# A nanobody on a T9SS sorting domain

The surface this binder covers is a patch of β-strands and an adjoining loop, where lysines and arginines surround exposed hydrophobic side chains. It belongs to a T9SS type A sorting domain-containing protein from Bacteroidales. All structures and binding effects here are computed, not measured, and may be mistaken.

Target sequence: MKHILLTSALSLIALLSSASTTGVPESGWESVKSDVQDTRMVVKEPEIEIRTAPLLIVVSTSQQVRIKIFSILGRLVSDATLQPGTSRLSLDSHGVYIVKAGTLTCKVAI

Starting nanobody: QVQLQESGGGLVQAGGSLRLSCAASGNTYGLDFMGWYRQAPGKEREFVAAIFDGDITNYADSVKGRFTISRDNAKNTVYLQMNSLKPEDTAVYYCASESRDYWGQGTQVTVSS

Co-folded model of the target and the binder:
């Protein structure tokens, strides 16, 4: 997200937000209430759906589930516990990732 | 804390085969990733192959079709079967686990022409 042109008066806030985002211990997952458009289904199971779009992973789950995301080289990108509902994660690099959701593991391209 | 021990390296002629093993010990709960990397003299360590939970694998382009990674969960051991070896495969091979936080000491593979 670019705030540079609009936030020149808010550059300190943007810097703090950027620093928080780059070093955030939080998962970066955002709970969403509406359907996420223009996604491709990767996994469709009764209790969990995983979909993708450019730079985006979307998980819909009926139960609490722990999600790990790895780069294809094994670096842990995200480790979070998702609540029932739909959650999205924005990633800053296109590529192939490995998603482990509970006992399910799949390869995704974003 | 996890400890990794590589074995199976050695000297082999070009076109030959070797199988590397990486045995994990200690707290091996939750190992979702194990992988192989290699470092040739004067070069940086590079990715070779990885196996994730669910037997999902990934290979460097330079080894696809020649190398196969596999795992024996009962033994907490990952294998790298290396076929059709070339002199450019000469390197110290390291295994790594759990987000590359744990590394073995390495095993030398030397491929002669």
């Amino acid at each position: 997200m670019k705030h540079i042109l609009l936030t020149s008066a808010l550059s300190l806030i943007a810097l703090l937000s950027s620093a928080s985002t780059t070093g955030v211990p939080e998962s970066g997952w955002e709970s969403v209430k509406s359907d996420v458009q223009d996604t491709r289904m990767v996994v469709k199971e009764p209790e969990i759906e995983i979909r993708t779009a450019p730079l985006l992973i979307v998980v819909s789950t009926s139960q609490q589930v722990r999600i790990k995301i790895f780069s294809i080289l094994g670096r842990l990108v995200s480790d979070a516990t998702l609540q029932p509902g739909t959650s999205r994660l924005s990633l800053d690099s296109h590529g192939v990732y490995i998603v482990k959701a509970g006992t399910l593991t799949c390869k995704v391209a974003i | 804390q996890v400890q990794l021990q590589e074995s199976g390296g050695g000297l082999v002629q070009a076109g030959g085969s070797l199988r590397l093993s990486c045995a994990a010990s200690g707290n091996t709960y939750g190992l979702d990733f194990m992988g192989w990397y290699r470092q040739a003299p004067g070069k940086e360590r590079e990715f070779v192959a990885a196996i994730f939970d669910g037997d999902i694998t990934n290979y460097a382009d330079s080894v696809k079709g020649r190398f196969t990674i596999s795992r024996d969960n009962a033994k907490n051991t990952v294998y790298l079967q290396m076929n059709s070896l070339k002199p450019e495969d000469t390197a110290v091979y390291y295994c790594a686990s759990e987000s590359r936080d744990y590394w073995g000491q390495g095993t030398q593979v030397t491929v002669s022409s």

Numbering runs sequentially along each chain, not by an antibody scheme. Mutated residues always belong to the binder, and the residues they touch to the target. Each candidate is built on the current lead and compared with it.

## CDR3 and the residues facing the lysines

Problem. The binder's CDR3 residue S99 rests on target L76, while its R100 lies near the like-charged target R75. What do S99→G and R100→F do?

Solution. Predicted affinity rises sharply, and this candidate becomes the current lead. F100 lies against G74 and R75, G99 only grazes the target, and the binder's G30 and D53 gain hydrogen bonds to K68 and T105. Replacing repulsion with packing probably helps, though the two mutations cannot be separated.

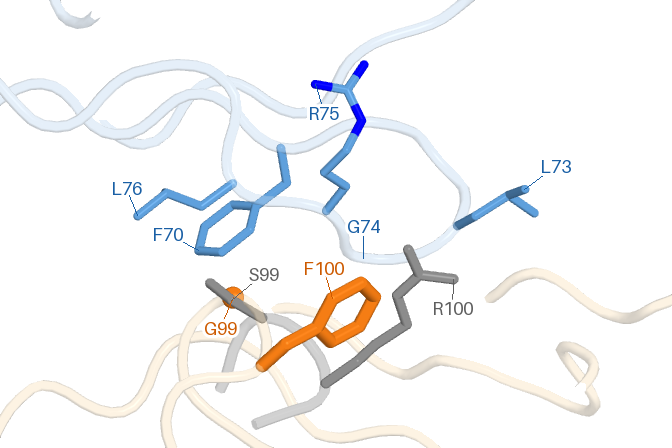
S99→G and R100→F near target G74, R75 and L76, with old side chains gray, new ones orange and target residues blue. Only one of the repeated predictions is pictured each time, with dashes for its possible hydrogen bonds; the description keeps to bonds found in a majority of the models.

Problem. D32 in CDR1 forms salt bridges with target K68 and K100, D53 in CDR2 pairs with K100, and F100 covers G74 and R75. How does D32→S, D53→Q and F100→Q fare?

Solution. It is a much poorer predicted binder. S32 and Q53 hydrogen-bond to K100, but their salt bridges are gone, and Q100 hardly reaches the loop. Charge pairing and aromatic packing vanish together, and either loss may matter.

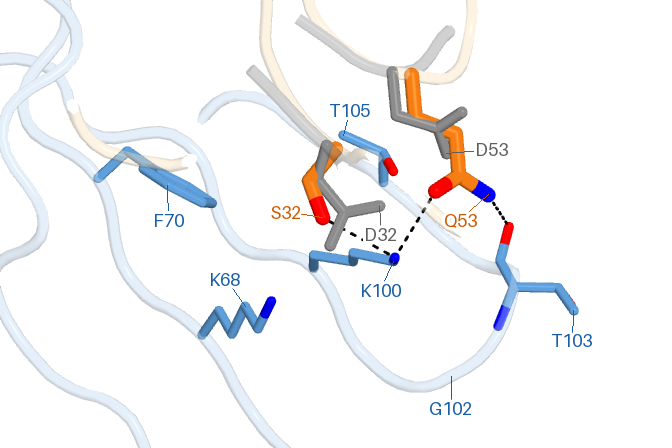
D32→S and D53→Q beside target K68, F70, K100 and T103.

Problem. The backbone of G30 hydrogen-bonds to K68, G99 skims F70, G74 and L76, and F100 sits on G74 and R75. What follows from G30→N, G99→A and F100→H?

Solution. The candidate underperforms badly in silico. N30 loses the backbone bond, A99 touches L76, and H100 trades its packing for a hydrogen bond to the L73 backbone. The new contacts seem not to repay the old.

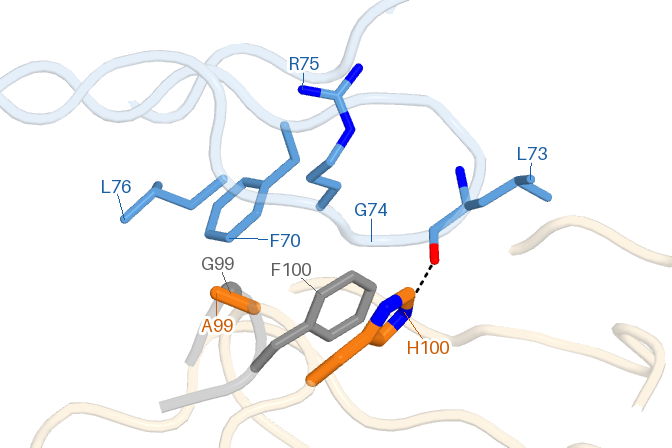
G99→A and F100→H by target L73, G74, R75 and L76.

Problem. Both D32 and D53 pair with target K100, and D32 also with K68. What happens with D32→Y and D53→Y?

Solution. Predicted affinity falls steeply, and no reliable binding pose emerges. Two bulky rings may crowd the lysines while leaving their charge unanswered.

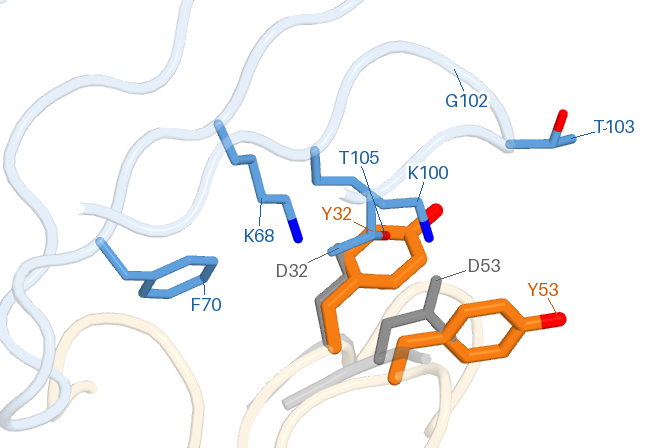
D32→Y and D53→Y laid onto the lead's pose, near target K68, F70 and K100.

Problem. Next to D32 and its lysine partners, F33 lies on target F70 and G74. What about D32→Y with F33→S?

Solution. The pair is computed to be strongly unfavorable, again without a trustworthy pose. Tyrosine may be too large at 32, and serine offers F70 little hydrophobic surface.

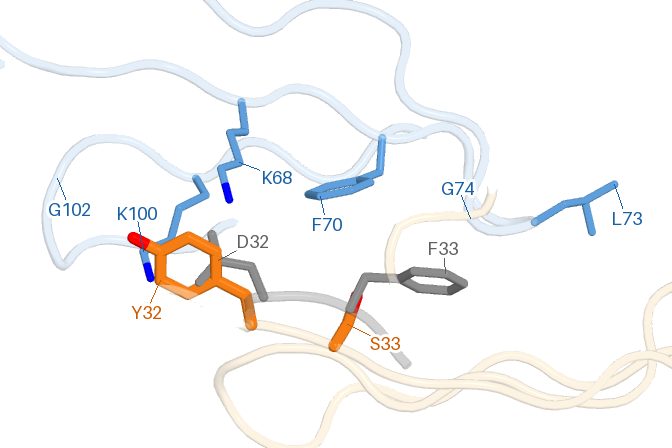
D32→Y and F33→S laid onto the lead's pose, near target K68, F70 and G74.

Problem. D32→E and D53→E lengthen the acids that meet the lysines, and G99→S adds a side chain where glycine brushes the target. What is the result?

Solution. It is far inferior by the score, and its pose is uncertain. Charge alone evidently does not suffice: the acids' reach may matter, or the serine may disturb CDR3.

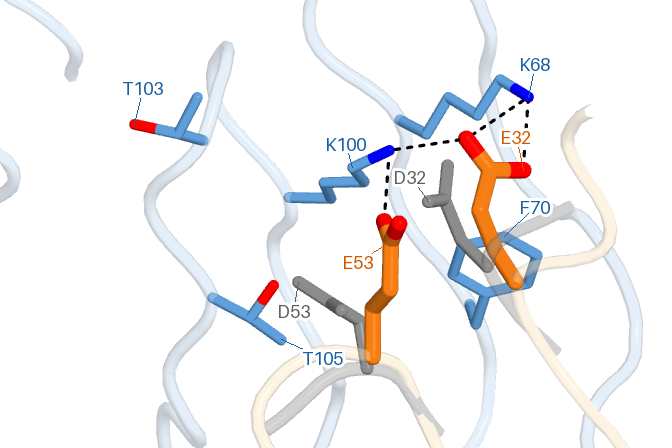
D32→E and D53→E with target K68, F70 and K100.

Problem. F33 contacts F70 and G74, and G99 lightly touches the same area. How do F33→Y and G99→Q compare?

Solution. They make a far poorer predicted binder. Y33 keeps the packing and adds a hydrogen bond to the L73 backbone, while Q99 holds no lasting contact. These contacts do not explain so large a drop.

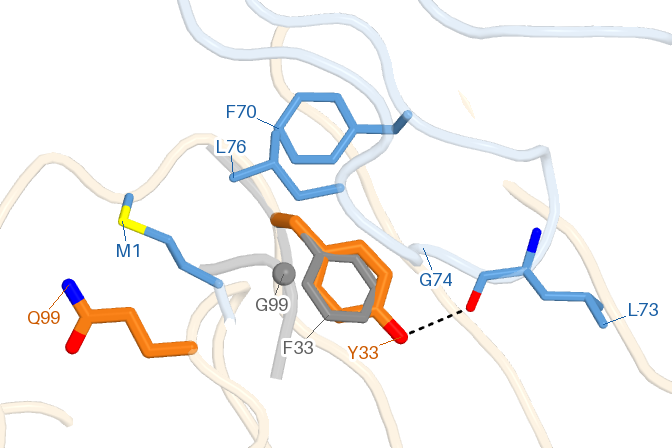
F33→Y and G99→Q near target F70, L73, G74 and L76.

Problem. D32 bridges K68 and K100, and F33 leans on F70 and G74. What do D32→N and F33→M bring?

Solution. This candidate outperforms the current lead in silico and replaces it. N32 hydrogen-bonds to K68 and still lies against F70 and K100, while M33 covers the same residues as the ring did. With two salt bridges and D53's bond to T105 lost, the contacts do not account for the gain. Flexible methionine may fit more closely, and position 32 evidently can do without a charge.

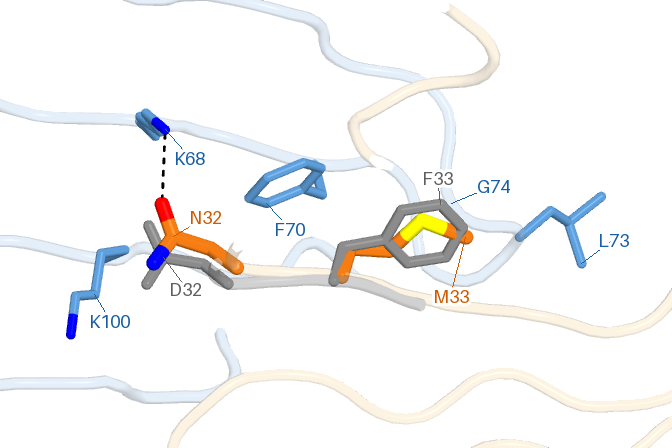
D32→N and F33→M against target K68, F70, G74 and K100.

## CDR2 and the hydrophobic patch

Problem. The binder's F52 spans target F70, I72, G74 and I98, and G99 now shares a backbone hydrogen bond with G74. Where do F52→L and G99→S take us?

Solution. Predicted affinity falls a long way, with no dependable pose. Leucine may cover too little of the patch, and serine may strain a backbone shape open to glycine.

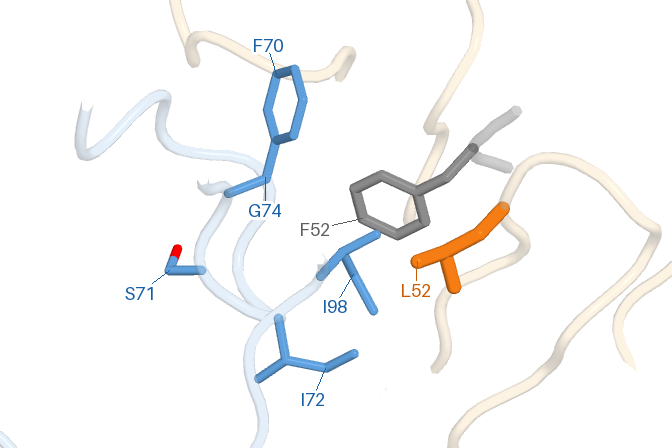
F52→L near target F70, I72, G74 and I98.

Problem. D53 pairs with K100 and touches T105, while N58 rests on I72 and hydrogen-bonds to its backbone. What comes of D53→L and N58→D?

Solution. The candidate is much inferior by the score and cannot be placed with confidence. Leucine cannot pair with lysine, and aspartate lacks the amide donor that N58 probably offers the backbone.

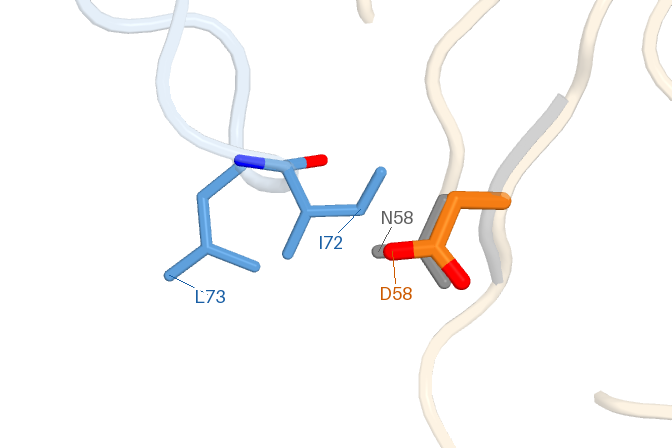
N58→D laid onto the lead's pose, beside target I72 and L73.

Problem. D53→N keeps the shape of K100's partner but removes its charge, and T57→S trims a residue that just reaches K107. How much difference does this make?

Solution. A great deal: the pair is computed to be highly unfavorable. N53 still touches K100 and T105 but has no salt bridge, and S57 loses contact. N32 switches its hydrogen bond from K68 to K100, and G30 also releases K68. Since T57 contributed little contact, the missing charge is the likelier cause.

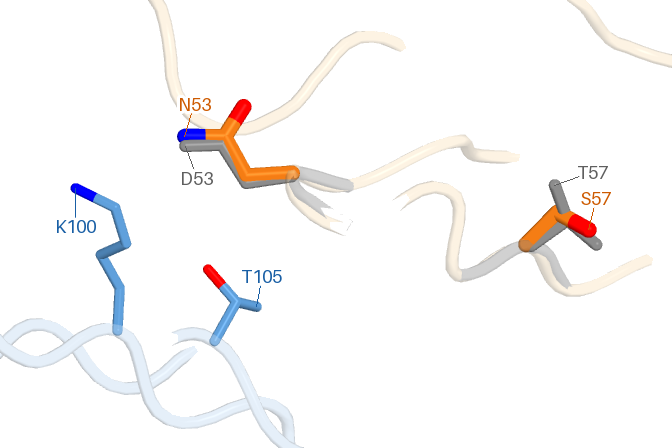
D53→N and T57→S near target K100 and T105, with the old binder laid onto the new pose.

Problem. G30 binds K68 through its backbone, and F52 covers the patch around F70 and I98. What do you expect of G30→I with F52→L?

Solution. It underperforms heavily in silico, with no settled pose. Both candidates carrying L52 behave this way, which casts suspicion on the leucine, although branched I30 could also distort CDR1.

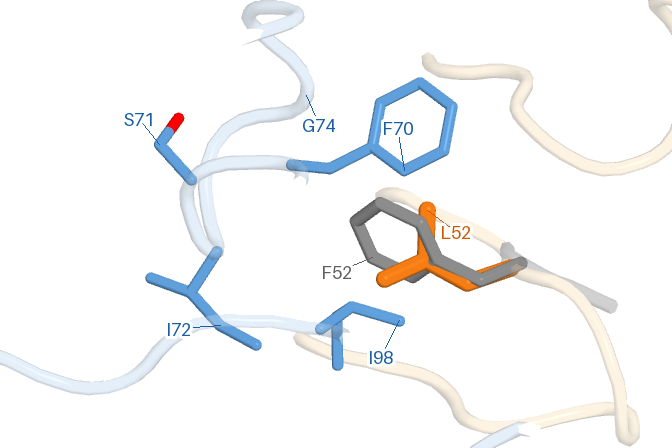
F52→L laid onto the lead's pose, over target F70, I72, G74 and I98.

Problem. F52 and N58 both touch target I72, the latter also bonding to its backbone. What is the effect of F52→Y and N58→I?

Solution. Predicted affinity falls markedly, and the pose is unreliable. The added hydroxyl may suit the hydrophobic patch poorly, and isoleucine's side chain cannot make the hydrogen bond.

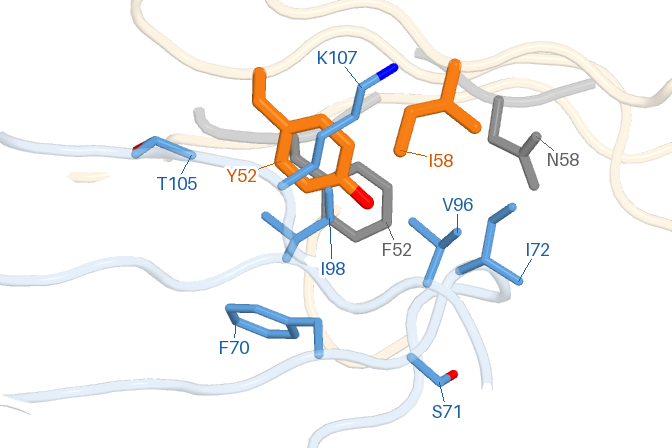
F52→Y and N58→I near target F70, I72 and I98.

## CDR1 and the basic strand

Problem. N32 hydrogen-bonds to K68 and touches F70 and K100, while M33 lies on F70 and G74. How do N32→R and M33→Y fare?

Solution. The result is a much poorer predicted binder with no credible pose. Arginine between two lysines probably meets repulsion, and tyrosine at 33 also appeared in an earlier losing candidate.

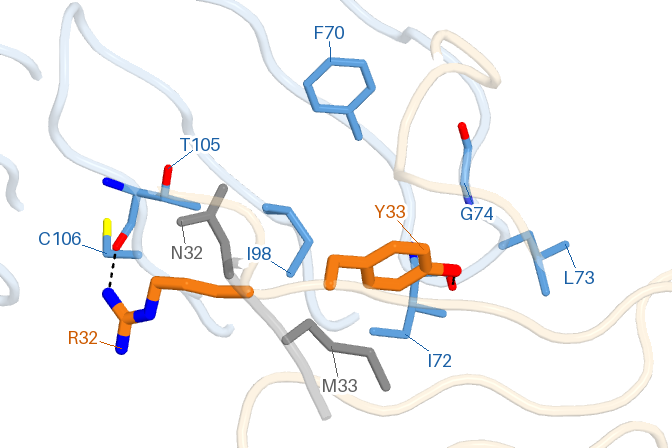
N32→R and M33→Y near target F70, I72, G74 and I98.

Problem. Y29 and L31 make no consistent contact with the target, and G30 between them bonds to K68 through its backbone. What do Y29→S, G30→D and L31→I achieve?

Solution. The candidate is superior by the score and becomes the current lead. D30 keeps the backbone bond and adds a salt bridge to target R66, while S29 and I31 stay out of contact. The new charge pair is the likeliest reason, though its neighbors may help shape the loop.

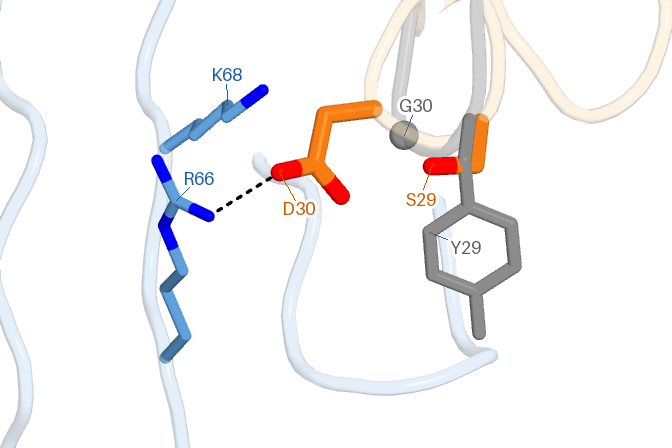
Y29→S and G30→D by target R66 and K68, with the old binder laid onto the new pose.

## CDR2, CDR3 and the rim of the site

Problem. N58 holds the I72 backbone, and in this lead the binder's E98 forms a salt bridge with K68. What happens with N58→H and E98→P?

Solution. The change is computed to be very unfavorable, and the binder adopts a different pose. H58 touches I72, V96 and K107 without the hydrogen bond, and P98 only brushes K100. Losing two polar anchors may be what lets the binder move.

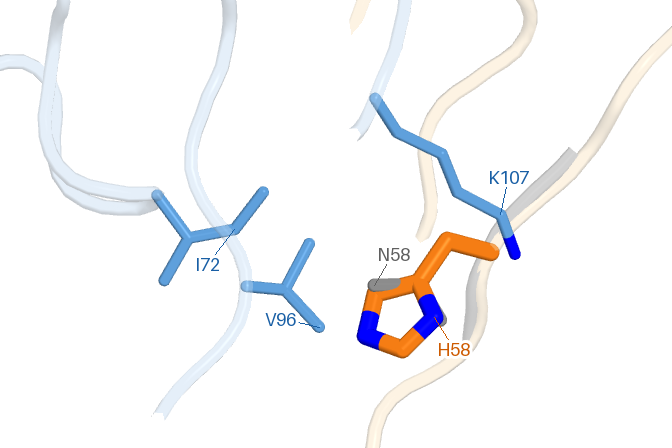
N58→H near target I72, V96 and K107, with the old binder laid onto the new pose.

Problem. Beside F52 on its hydrophobic patch, I56 lies against target I98, T105 and C106. What about F52→V and I56→L?

Solution. Predicted affinity falls substantially, and the pose shifts. L56 keeps those contacts and adds K107, but V52 reaches only I98 and T105, and N32 leaves F70. Valine appears too small to cover the patch.

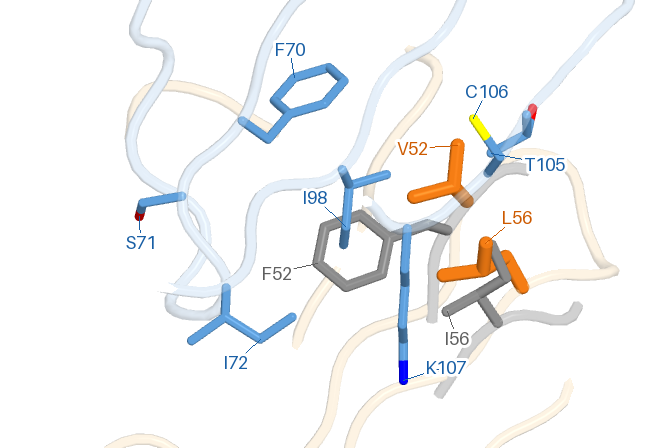
F52→V and I56→L among target F70, I72, I98, T105 and K107.

Problem. D53 pairs with K100, I56 sits on I98, T105 and C106, and N58 grips I72. How does D53→E, I56→V and N58→S compare?

Solution. It underperforms in silico, in a shifted pose. S58 preserves the backbone bond, but E53 forms no salt bridge, V56 slides onto T105 and K107, and F52 leaves I72. New bonds from D30 to K68 and from T57 to K107 apparently do not compensate.

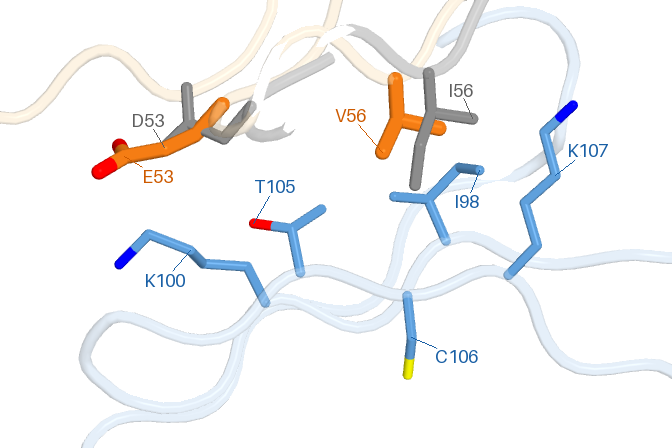
D53→E and I56→V near target I98, K100, T105 and K107.

Problem. I56→V removes one methyl group from the residue on I98, T105 and C106, and D101→E lengthens a CDR3 residue with no regular target contact. What results?

Solution. This is a poorer predicted binder. V56 touches only K107, F52 again loses I72, and E101 stays clear of the target. Both valine candidates give up I98 and C106 at this position, suggesting that isoleucine's extra reach helps seat CDR2.

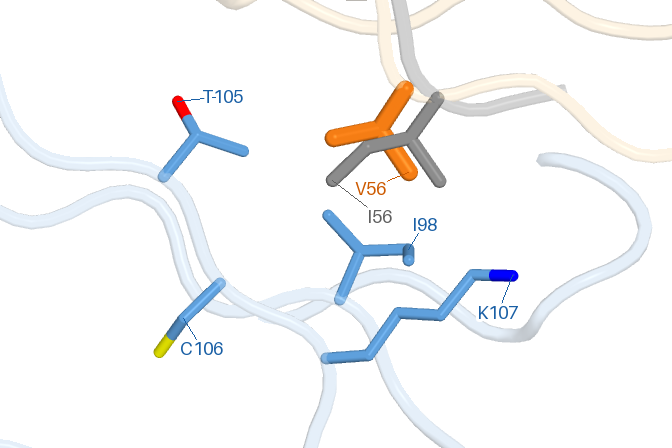
I56→V beside target I98, T105, C106 and K107.

## What this target wants from a binder

The best design carries Y29→S, G30→D, L31→I, D32→N, F33→M, S99→G and R100→F. It is a far better predicted binder than the start, with a confidently modelled interface.

Final nanobody: QVQLQESGGGLVQAGGSLRLSCAASGNTSDINMMGWYRQAPGKEREFVAAIFDGDITNYADSVKGRFTISRDNAKNTVYLQMNSLKPEDTAVYYCASEGFDYWGQGTQVTVSS

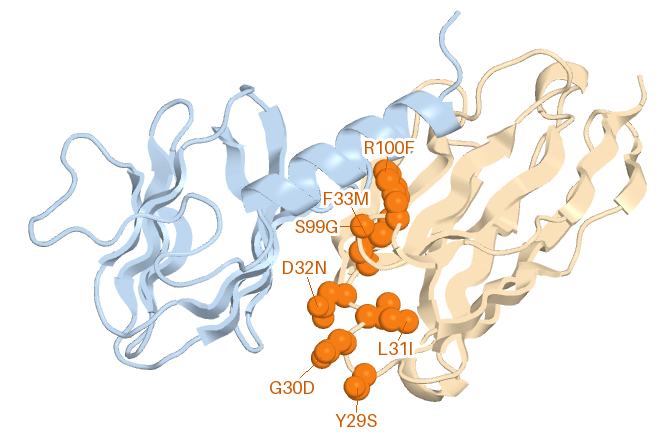
The final complex, with the target pale blue, the binder pale orange and the side chains that differ from the start as orange spheres.

The predictions favor a hydrophobic center. The binder's F52 spans target F70, I72, G74 and I98, flanked by M33 on F70 and I56 on I98, T105 and C106. On the target's loop, the binder's F100 covers G74 and R75, with glycine preferred beside it at 99. Framework residues Y37 and F47 hold target L73, though neither was varied.

Around that center, they favor well-placed acids and small amides. The binder's D30 meets target R66, E98 meets K68, and D53 meets K100. N32 hydrogen-bonds to K68, and N58 to the I72 backbone.

Every candidate changes several residues, so the cautions are inferences. The predictions argue against shrinking binder positions 52 or 56, neutralizing or lengthening D53, putting bulk at 32 or tyrosine at 33, and losing the hydrogen bond from 58. They also discourage positive side chains facing this already basic surface.